The target is an antibiotic biosynthesis monooxygenase from Erythrobacter.

Target sequence: MIARVWNGRTNAAQADAYRTLLTETIMPGIAARGIEGYLGYELWERDAPDGGTVFTTVLRFSDEAAIEGFVGKDRTRANLPDAALKLLTEWDTQAVHYSVTRAFE

Starting nanobody, numbered sequentially rather than by an antibody scheme: EVQLVESGGGLVQAGDSLRLSCTASGRTEDIHSTAWFRQAPGKEREFVSVILLFNGRTDYADSVRGRFSISADSAKNTVYLQMNSLKPEDTAVYYCAVSVRGLSPEGVKKGKYLHWGQGTQVTVSS

Structure prediction before any mutation:
């Protein structure tokens, strides 16, 4: 199992809009693709010192082939829709992948 | 691991033009955006302009909009600031800065997470 982690940050005024975009549009759209080996996501949030919000998406995949089905051969590539780019002030240019050796059941 | 060299500064008269260059070396494939800031004597460093290299989006401080133009060389590693209709108020040390993080123009204006060049002096006499 592989976790794919990506961070994006908004200012305070745009945090609610970005959360809505992620949870109601972006992530449902990913699930609707029917990618073999995609296992779902978690959305993590924390306050930033300057009053913005950091959003962490943790996507889970069964293996590397599933990640290639998601983003192609450049596995760390992050493609952002224009709607997200209008709301984010800072974001990861590449996703980071972790091998998950233990997890909650 | 990214090095920046600014050039093109100098002494000019009001109304003149100058073109600043920022040439990057090292891990230049990691550069997401390039910006210009300036600092006049006794003042805070202020944002001038930015270009996001992945999509060509630009932004400008209101004080320079319509007079300054930022561009990137397609052969890479060099970003230009064309400065037209220069005023004495434009006198400052101009700094090139790069980000290896995804930043909006709003994010760049905060000046956080930037790698800075050494600066080039621009002096505009009336």
């Amino acid at each position: 199992m592989i976790a794919r982690v990506w961070n994006g940050r908004t200012n305070a005024a745009q945090a609610d809009a970005y959360r809505t975009l992620l949870t109601e549009t972006i992530m449902p759209g990913i699930a609707a693709r029917g990618i073999e080996g995609y296992l779902g996501y978690e959305l993590w949030e924390r306050d930033a010192p300057d009053g913005g919000t950091v959003f962490t998406t943790v996507l889970r995949f069964s293996d590397e082939a599933a990640i290639e089905g998601f983003v192609g051969k450049d596995r760390t590539r992050a493609n952002l829709p224009d709607a997200a780019l209008k709301l984010l002030t800072e974001w990861d240019t590449q996703a980071v992948h972790y091998s998950v050796t233990r997890a909650f059941e | 691991e990214v090095q920046l060299v600014e050039s093109g500064g100098g002494l000019v008269q009001a109304g003149d033009s100058l073109r600043l260059s920022c040439t990057a070396s090292g891990r230049t494939e990691d550069i997401h955006s390039t910006a210009w800031f300036r600092q006049a004597p006794g003042k805070e460093r202020e944002f001038v302009s930015v270009i996001l290299l992945f999509n060509g989006r630009t932004d400008y401080a209101d004080s320079v909009r319509g007079r300054f133009s930022i561009s990137a060389d397609s052969a890479k590693n060099t970003v230009y600031l064309q400065m037209n209709s220069l005023k004495p108020e434009d006198t400052a040390v101009y700094y090139c800065a790069v980000s290896v993080r995804g930043l909006s123009p709003e994010g760049v204006k905060k000046g956080k997470y930037l790698h800075w060049g050494q600066g080039t002096q621009v002096t505009v006499s009336s």

All structures and outcomes here are computed predictions, not experimental measurements.

Trial 1 makes three changes to the binder: F to I at position 54 in CDR2, and L to R at 103 and S to P at 104 in CDR3. Computed binding goes down sharply. In the starting design, F54 rests against the target's L85 and W91, L103 lies against its E90, and S104 forms a backbone hydrogen bond with its T89. The variant has no reliable bound structure. Proline lacks an amide hydrogen and restricts the backbone, so it may disrupt the pairing with T89, but its effect cannot be separated from the other two.

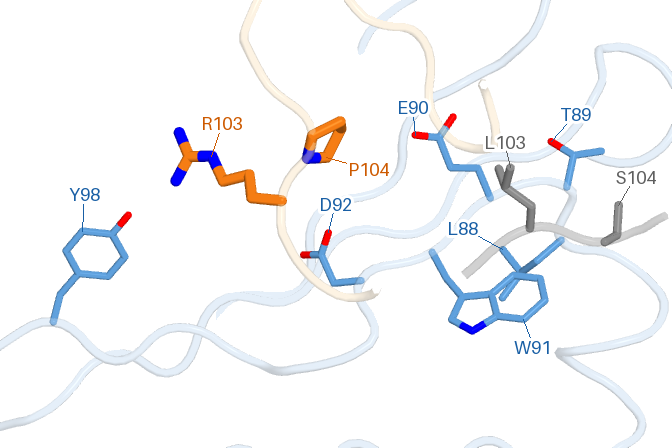
S to P at 104 and L to R at 103, laid onto the earlier pose near target T89, E90 and W91, with old side chains gray, new ones orange and target residues blue. These views use one predicted model apiece and draw its polar contacts as dashes; some don't hold up in repeat predictions, and the text doesn't count them.

Trial 2 changes H to Q at position 32 in CDR1, and predicted binding is improved. H32 touches both W91 and T93 of the target, whereas Q32 touches only T93. A flexible amide may fit this spot more easily than a ring, though the contacts alone do not explain the gain. Q32 is carried forward.

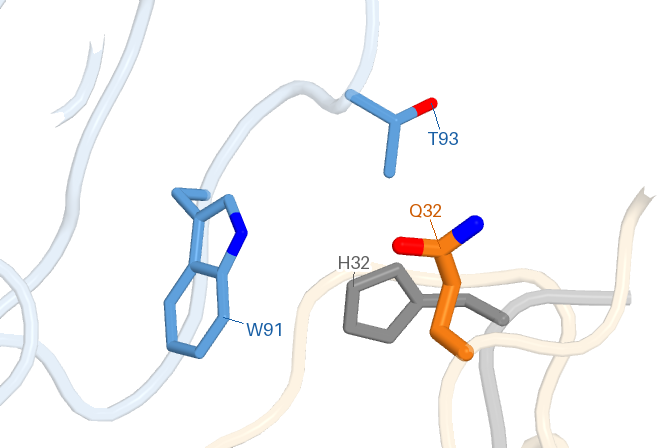
H to Q at 32, beside target W91 and T93.

Trial 3 combines R to Y at position 101, L to F at 103 and K to N at 110, all in CDR3. It comes out far behind in the prediction. Before the changes, R101 and K110 form salt bridges with the target's E90 and D50 respectively, and L103 also leans on E90. Afterward the binder cannot be placed with confidence. Removing both positive charges is a plausible cause, although the bulkier residue at 103 could contribute.

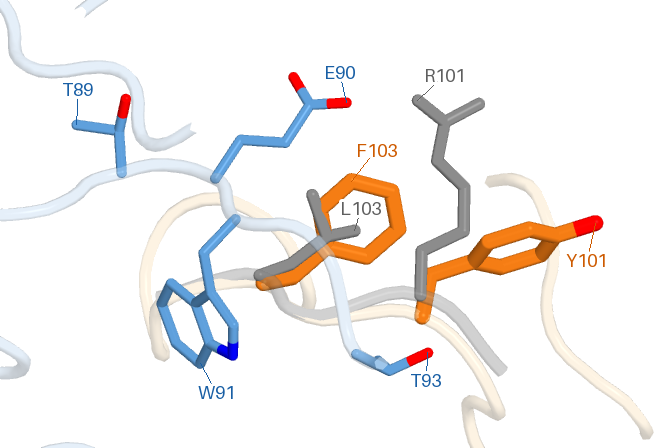
L to F at 103 and R to Y at 101, with target T89, E90, W91 and T93.

Trial 4 changes F to L at position 54, along with G to L at 107 and Y to D at 113 in CDR3. Predicted affinity increases. L54 keeps the contact with target L85 and trades W91 for L80, while the neighboring binder residue N55 now reaches L85 too. Where G107 only grazes target T89, leucine settles against both T89 and E90. Position 113 makes no lasting contact as either residue. Added nonpolar packing may account for the gain, but no single change can take the credit, and all three are kept.

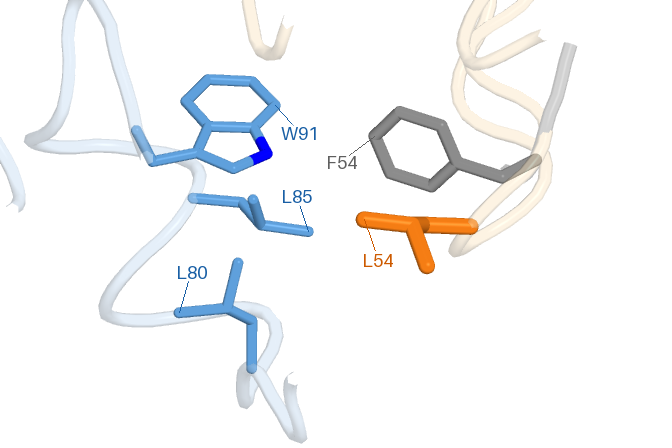
F to L at 54, among target L80, L85 and W91.

Trial 5 pairs Q to I at position 32 with K to E at 112 in CDR3, and it comes out ahead in the prediction. Like the glutamine, I32 sits against target T93, whose methyl group could suit a nonpolar partner. Neither lysine nor glutamate at 112 holds a contact with the target. Elsewhere, the binder's L52 and L54 both gain contact with target W91, and L107 loses its contact with E90. Better coverage of the tryptophan may be the benefit, whichever change brings it about. Both join the best design so far.

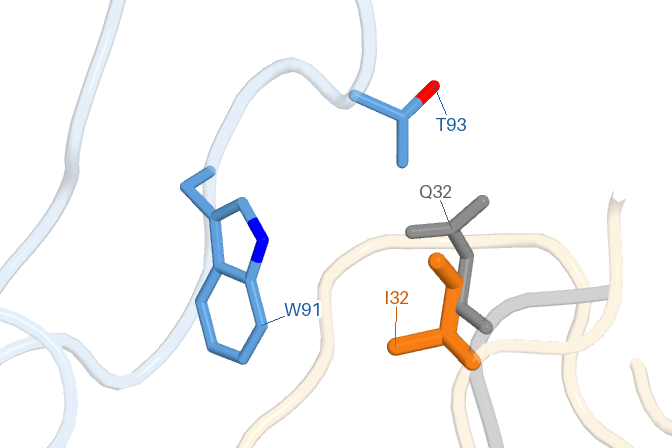
Q to I at 32, next to target W91 and T93.

In trial 6, L to A at position 52 in CDR2 comes with L to T at 107. Predicted binding is reduced. A52 no longer reaches target W91, and the binder's L54 loses that contact as well. T107 forms a hydrogen bond to the backbone of target T89 in place of the leucine's packing. The new polar contact apparently does not make up for the lost hydrophobic ones, so both leucines stay.

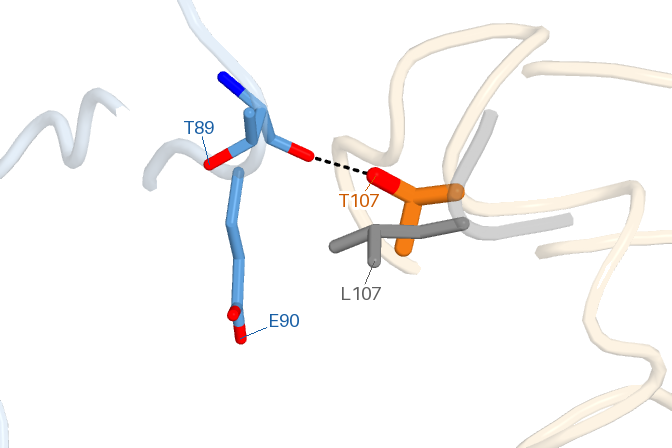
L to T at 107, with target T89 and E90.

Trial 7 is a single change, S to D at position 104, and it is expected to reduce affinity greatly. S104 fits closely against target T89, pairing backbone to backbone and adding a side-chain hydrogen bond to the T89 backbone. With aspartate, no dependable binding mode emerges. Serine's hydroxyl can donate a hydrogen bond and a carboxylate cannot, so the change probably costs that bond while pushing a negative charge against the target's strand.

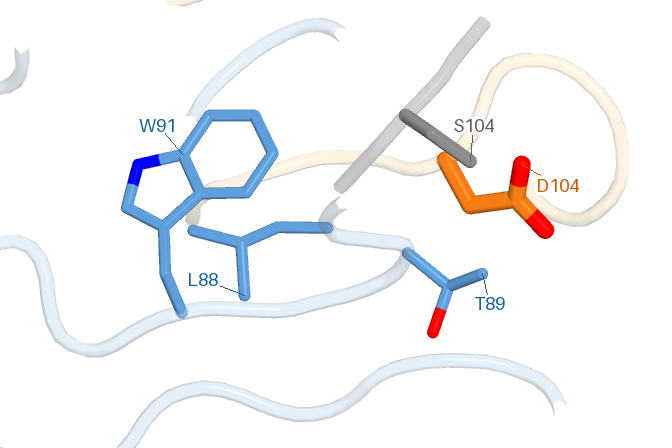
S to D at 104, overlaid on the earlier pose beside target L88, T89 and W91.

Trial 8 changes R to W at position 101 and L to V at 107. Predicted affinity decreases steeply. In the best design so far, R101 pairs with target E90 and L107 covers target T89, but the variant's position on the target is uncertain. As in trial 3, a large drop accompanies the loss of the arginine. That suggests the salt bridge matters, although neither trial changes R101 alone.

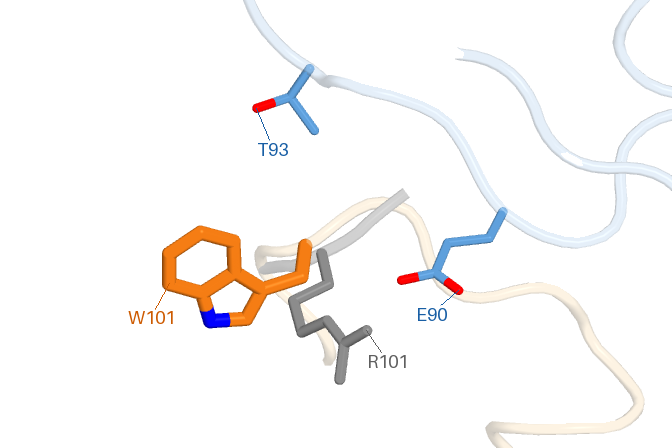
R to W at 101, laid onto the earlier pose near target E90 and T93.

Trial 9 brings together L to F at position 52, N to L at 55 and L to K at 107. Computed binding goes down by a wide margin. The original residues touch the target's W91, L85 and T89 respectively, and N55 also hydrogen bonds to its D82. There is no trustworthy complex from which to read new contacts. A leucine side chain cannot make the bond to D82, but crowding at 52 or the new charge at 107 could matter just as much.

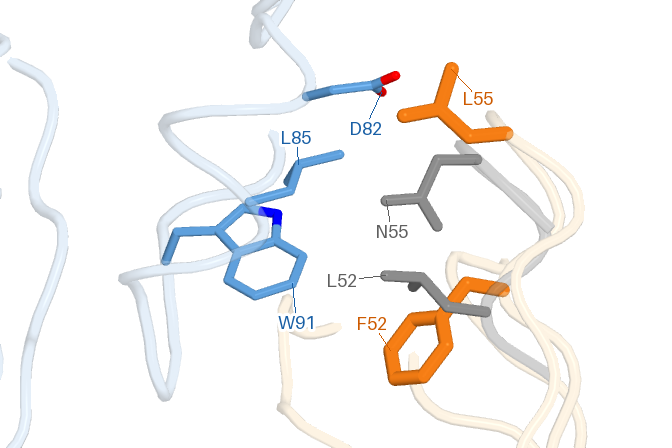
N to L at 55 and L to F at 52, with target D82, L85 and W91.

Trial 10 alters consecutive CDR3 residues: G to R at position 102, L to F at 103 and S to R at 104. Predicted binding is greatly reduced. This stretch normally runs along a target strand, with G102 and S104 bonded backbone to backbone with W91 and T89, and L103 against E90 between them. The variant finds no convincing placement, perhaps because the larger side chains keep the two backbones apart.

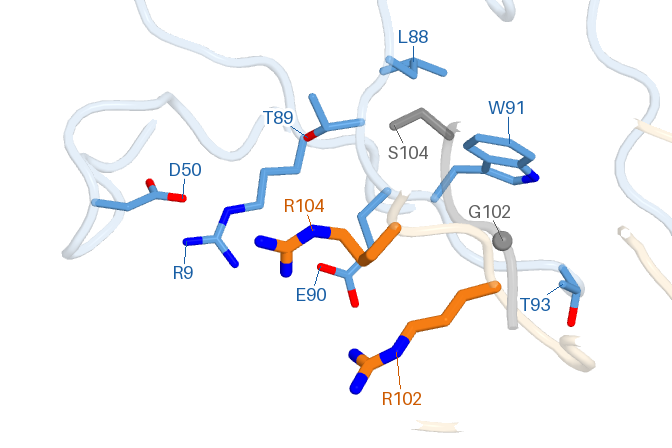
G to R at 102 and S to R at 104, overlaid on the earlier pose around target T89, E90 and W91.

Trial 11 tests L to R at position 103 alone, and predicted binding is essentially unchanged. Leucine's packing against target E90 gives way to a salt bridge with the same residue, and the binder's L107 regains contact with E90. Glutamate offers both a short nonpolar stem and a charged tip, so the two arrangements may be a fair trade. This also suggests that R103 alone does not explain trial 1. The best design so far keeps L103.

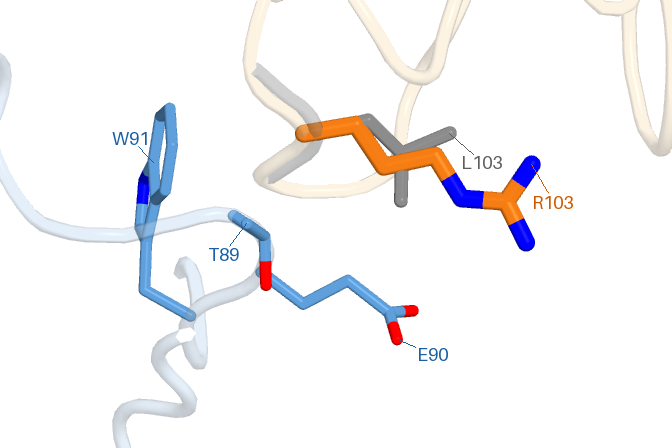
L to R at 103, beside target T89, E90 and W91.

Trial 12 changes R to Y at position 57 in CDR2, L to S at 103 and L to E at 107. The variant comes out far behind in the prediction. R57 only brushes the target's L85 and K86, while the two leucines rest on its E90 and T89. The new contacts cannot be modelled reliably. Serine offers less packing surface and E107 could repel target E90, though the causes remain entangled.

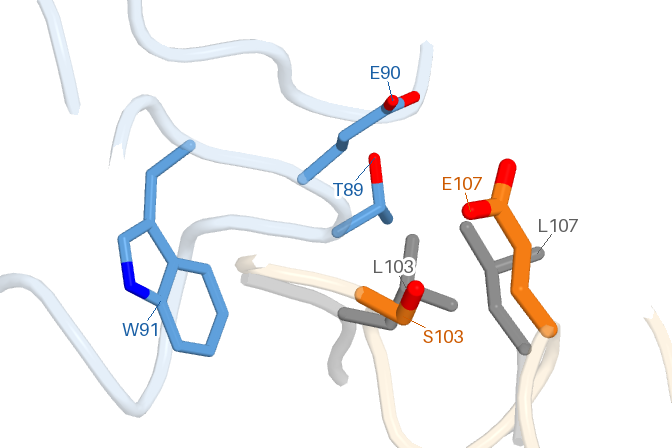
L to S at 103 and L to E at 107, laid onto the earlier pose with target T89, E90 and W91.

With L to I at position 103 and S to G at 104 in trial 13, computed binding goes down. I103 still lies against target E90. G104 retains the backbone pairing with target T89 but gives up serine's packing and side-chain hydrogen bond, and the binder's L54 loses touch with target W91. The missing serine side chain is the likelier cause, although an effect of the isoleucine cannot be excluded.

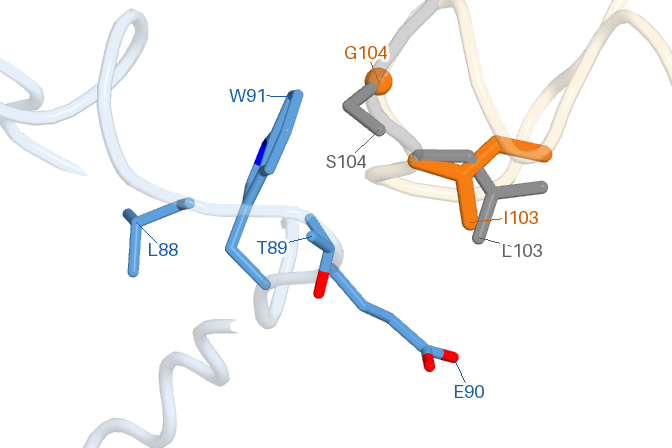
S to G at 104 and L to I at 103, along target L88, T89, E90 and W91.

Trial 14 introduces L to R at position 52, L to R at 103 and L to Y at 107. Together they are expected to reduce affinity severely. The leucines contact the target's W91, E90 and T89 respectively, and their replacements yield no well-defined complex. Since R103 is tolerated by itself, suspicion falls on the charge beside W91, the large ring beside T89, or the combination.

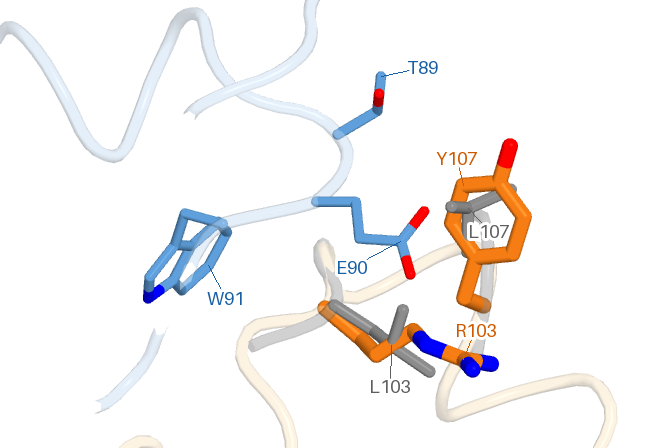
L to R at 103 and L to Y at 107, near target T89, E90 and W91.

Trial 15 changes S to H at position 104, and predicted affinity decreases. Histidine preserves the backbone pairing and still touches target T89, but the side-chain hydrogen bond to that residue's backbone is gone. Glycine loses the same bond in trial 13, which supports the idea that the small hydroxyl makes its own contribution.

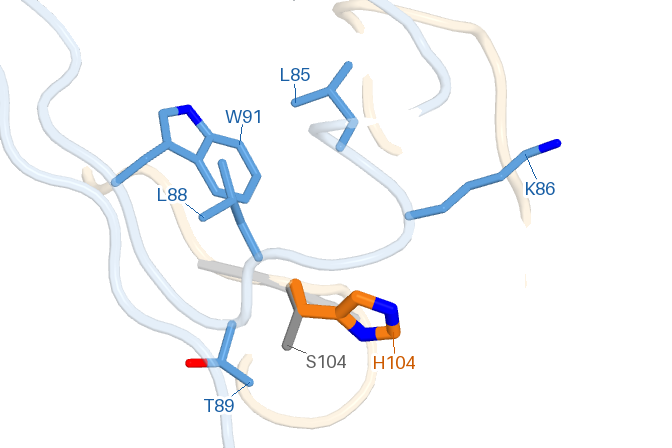
S to H at 104, among target L85, K86, L88, T89 and W91.

Trial 16 changes G to D at position 102. Predicted binding is strongly reduced. G102 hydrogen bonds through its backbone to the backbone of target W91, whereas the aspartate variant cannot be positioned with any certainty. Arginine here also accompanies a large drop in trial 10, so limited room or a backbone shape that needs glycine fits the results better than charge alone.

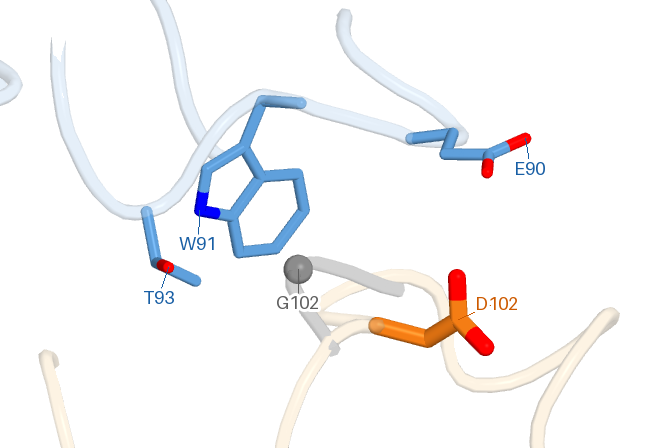
G to D at 102, overlaid on the earlier pose near target E90, W91 and T93.

The best design overall is the one from trial 5, which comes out far ahead of the start in the prediction and has a confidently modelled interface. It carries H to I at position 32, F to L at 54, G to L at 107, K to E at 112 and Y to D at 113.

Final sequence: EVQLVESGGGLVQAGDSLRLSCTASGRTEDIISTAWFRQAPGKEREFVSVILLLNGRTDYADSVRGRFSISADSAKNTVYLQMNSLKPEDTAVYYCAVSVRGLSPELVKKGEDLHWGQGTQVTVSS

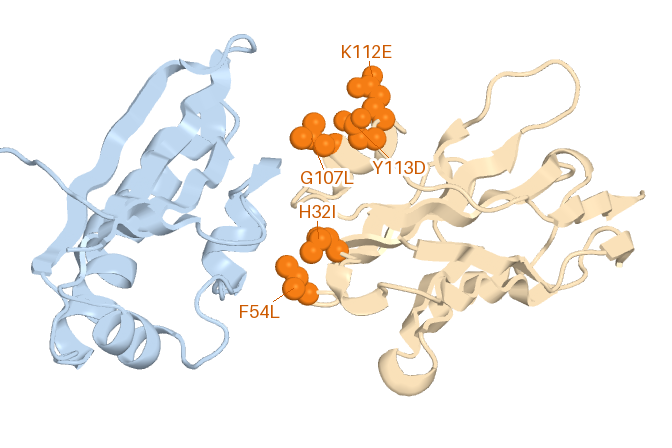
The whole final complex, with the target pale blue, the binder pale orange and the side chains that differ from the start as orange spheres.

Against this target, the predictions favor a CDR3 that pairs its backbone with the target strand from T89 to W91. That means glycine at binder position 102 and serine at 104, where every replacement tried, alone or with other changes, lowers computed binding. They also appear to favor a positive residue at 101 facing target E90, though that evidence comes from combined changes. Position 103 has some latitude, with leucine and arginine doing about equally well.

Around that core, the favored design uses medium-sized aliphatic side chains: I32 against target T93, L52 and L54 over target W91 with L54 also on L85, and L107 against target T89. The binder's N55 supplies a polar partner for target D82. E112 and D113 are present in that design but have no demonstrated role at the interface. The predictions argue most directly against aspartate at 102 or 104 and against losing the hydroxyl at 104. More tentatively, they argue against an aromatic residue at 101 and against replacing the leucines at 52 and 107 with smaller, aromatic or charged residues.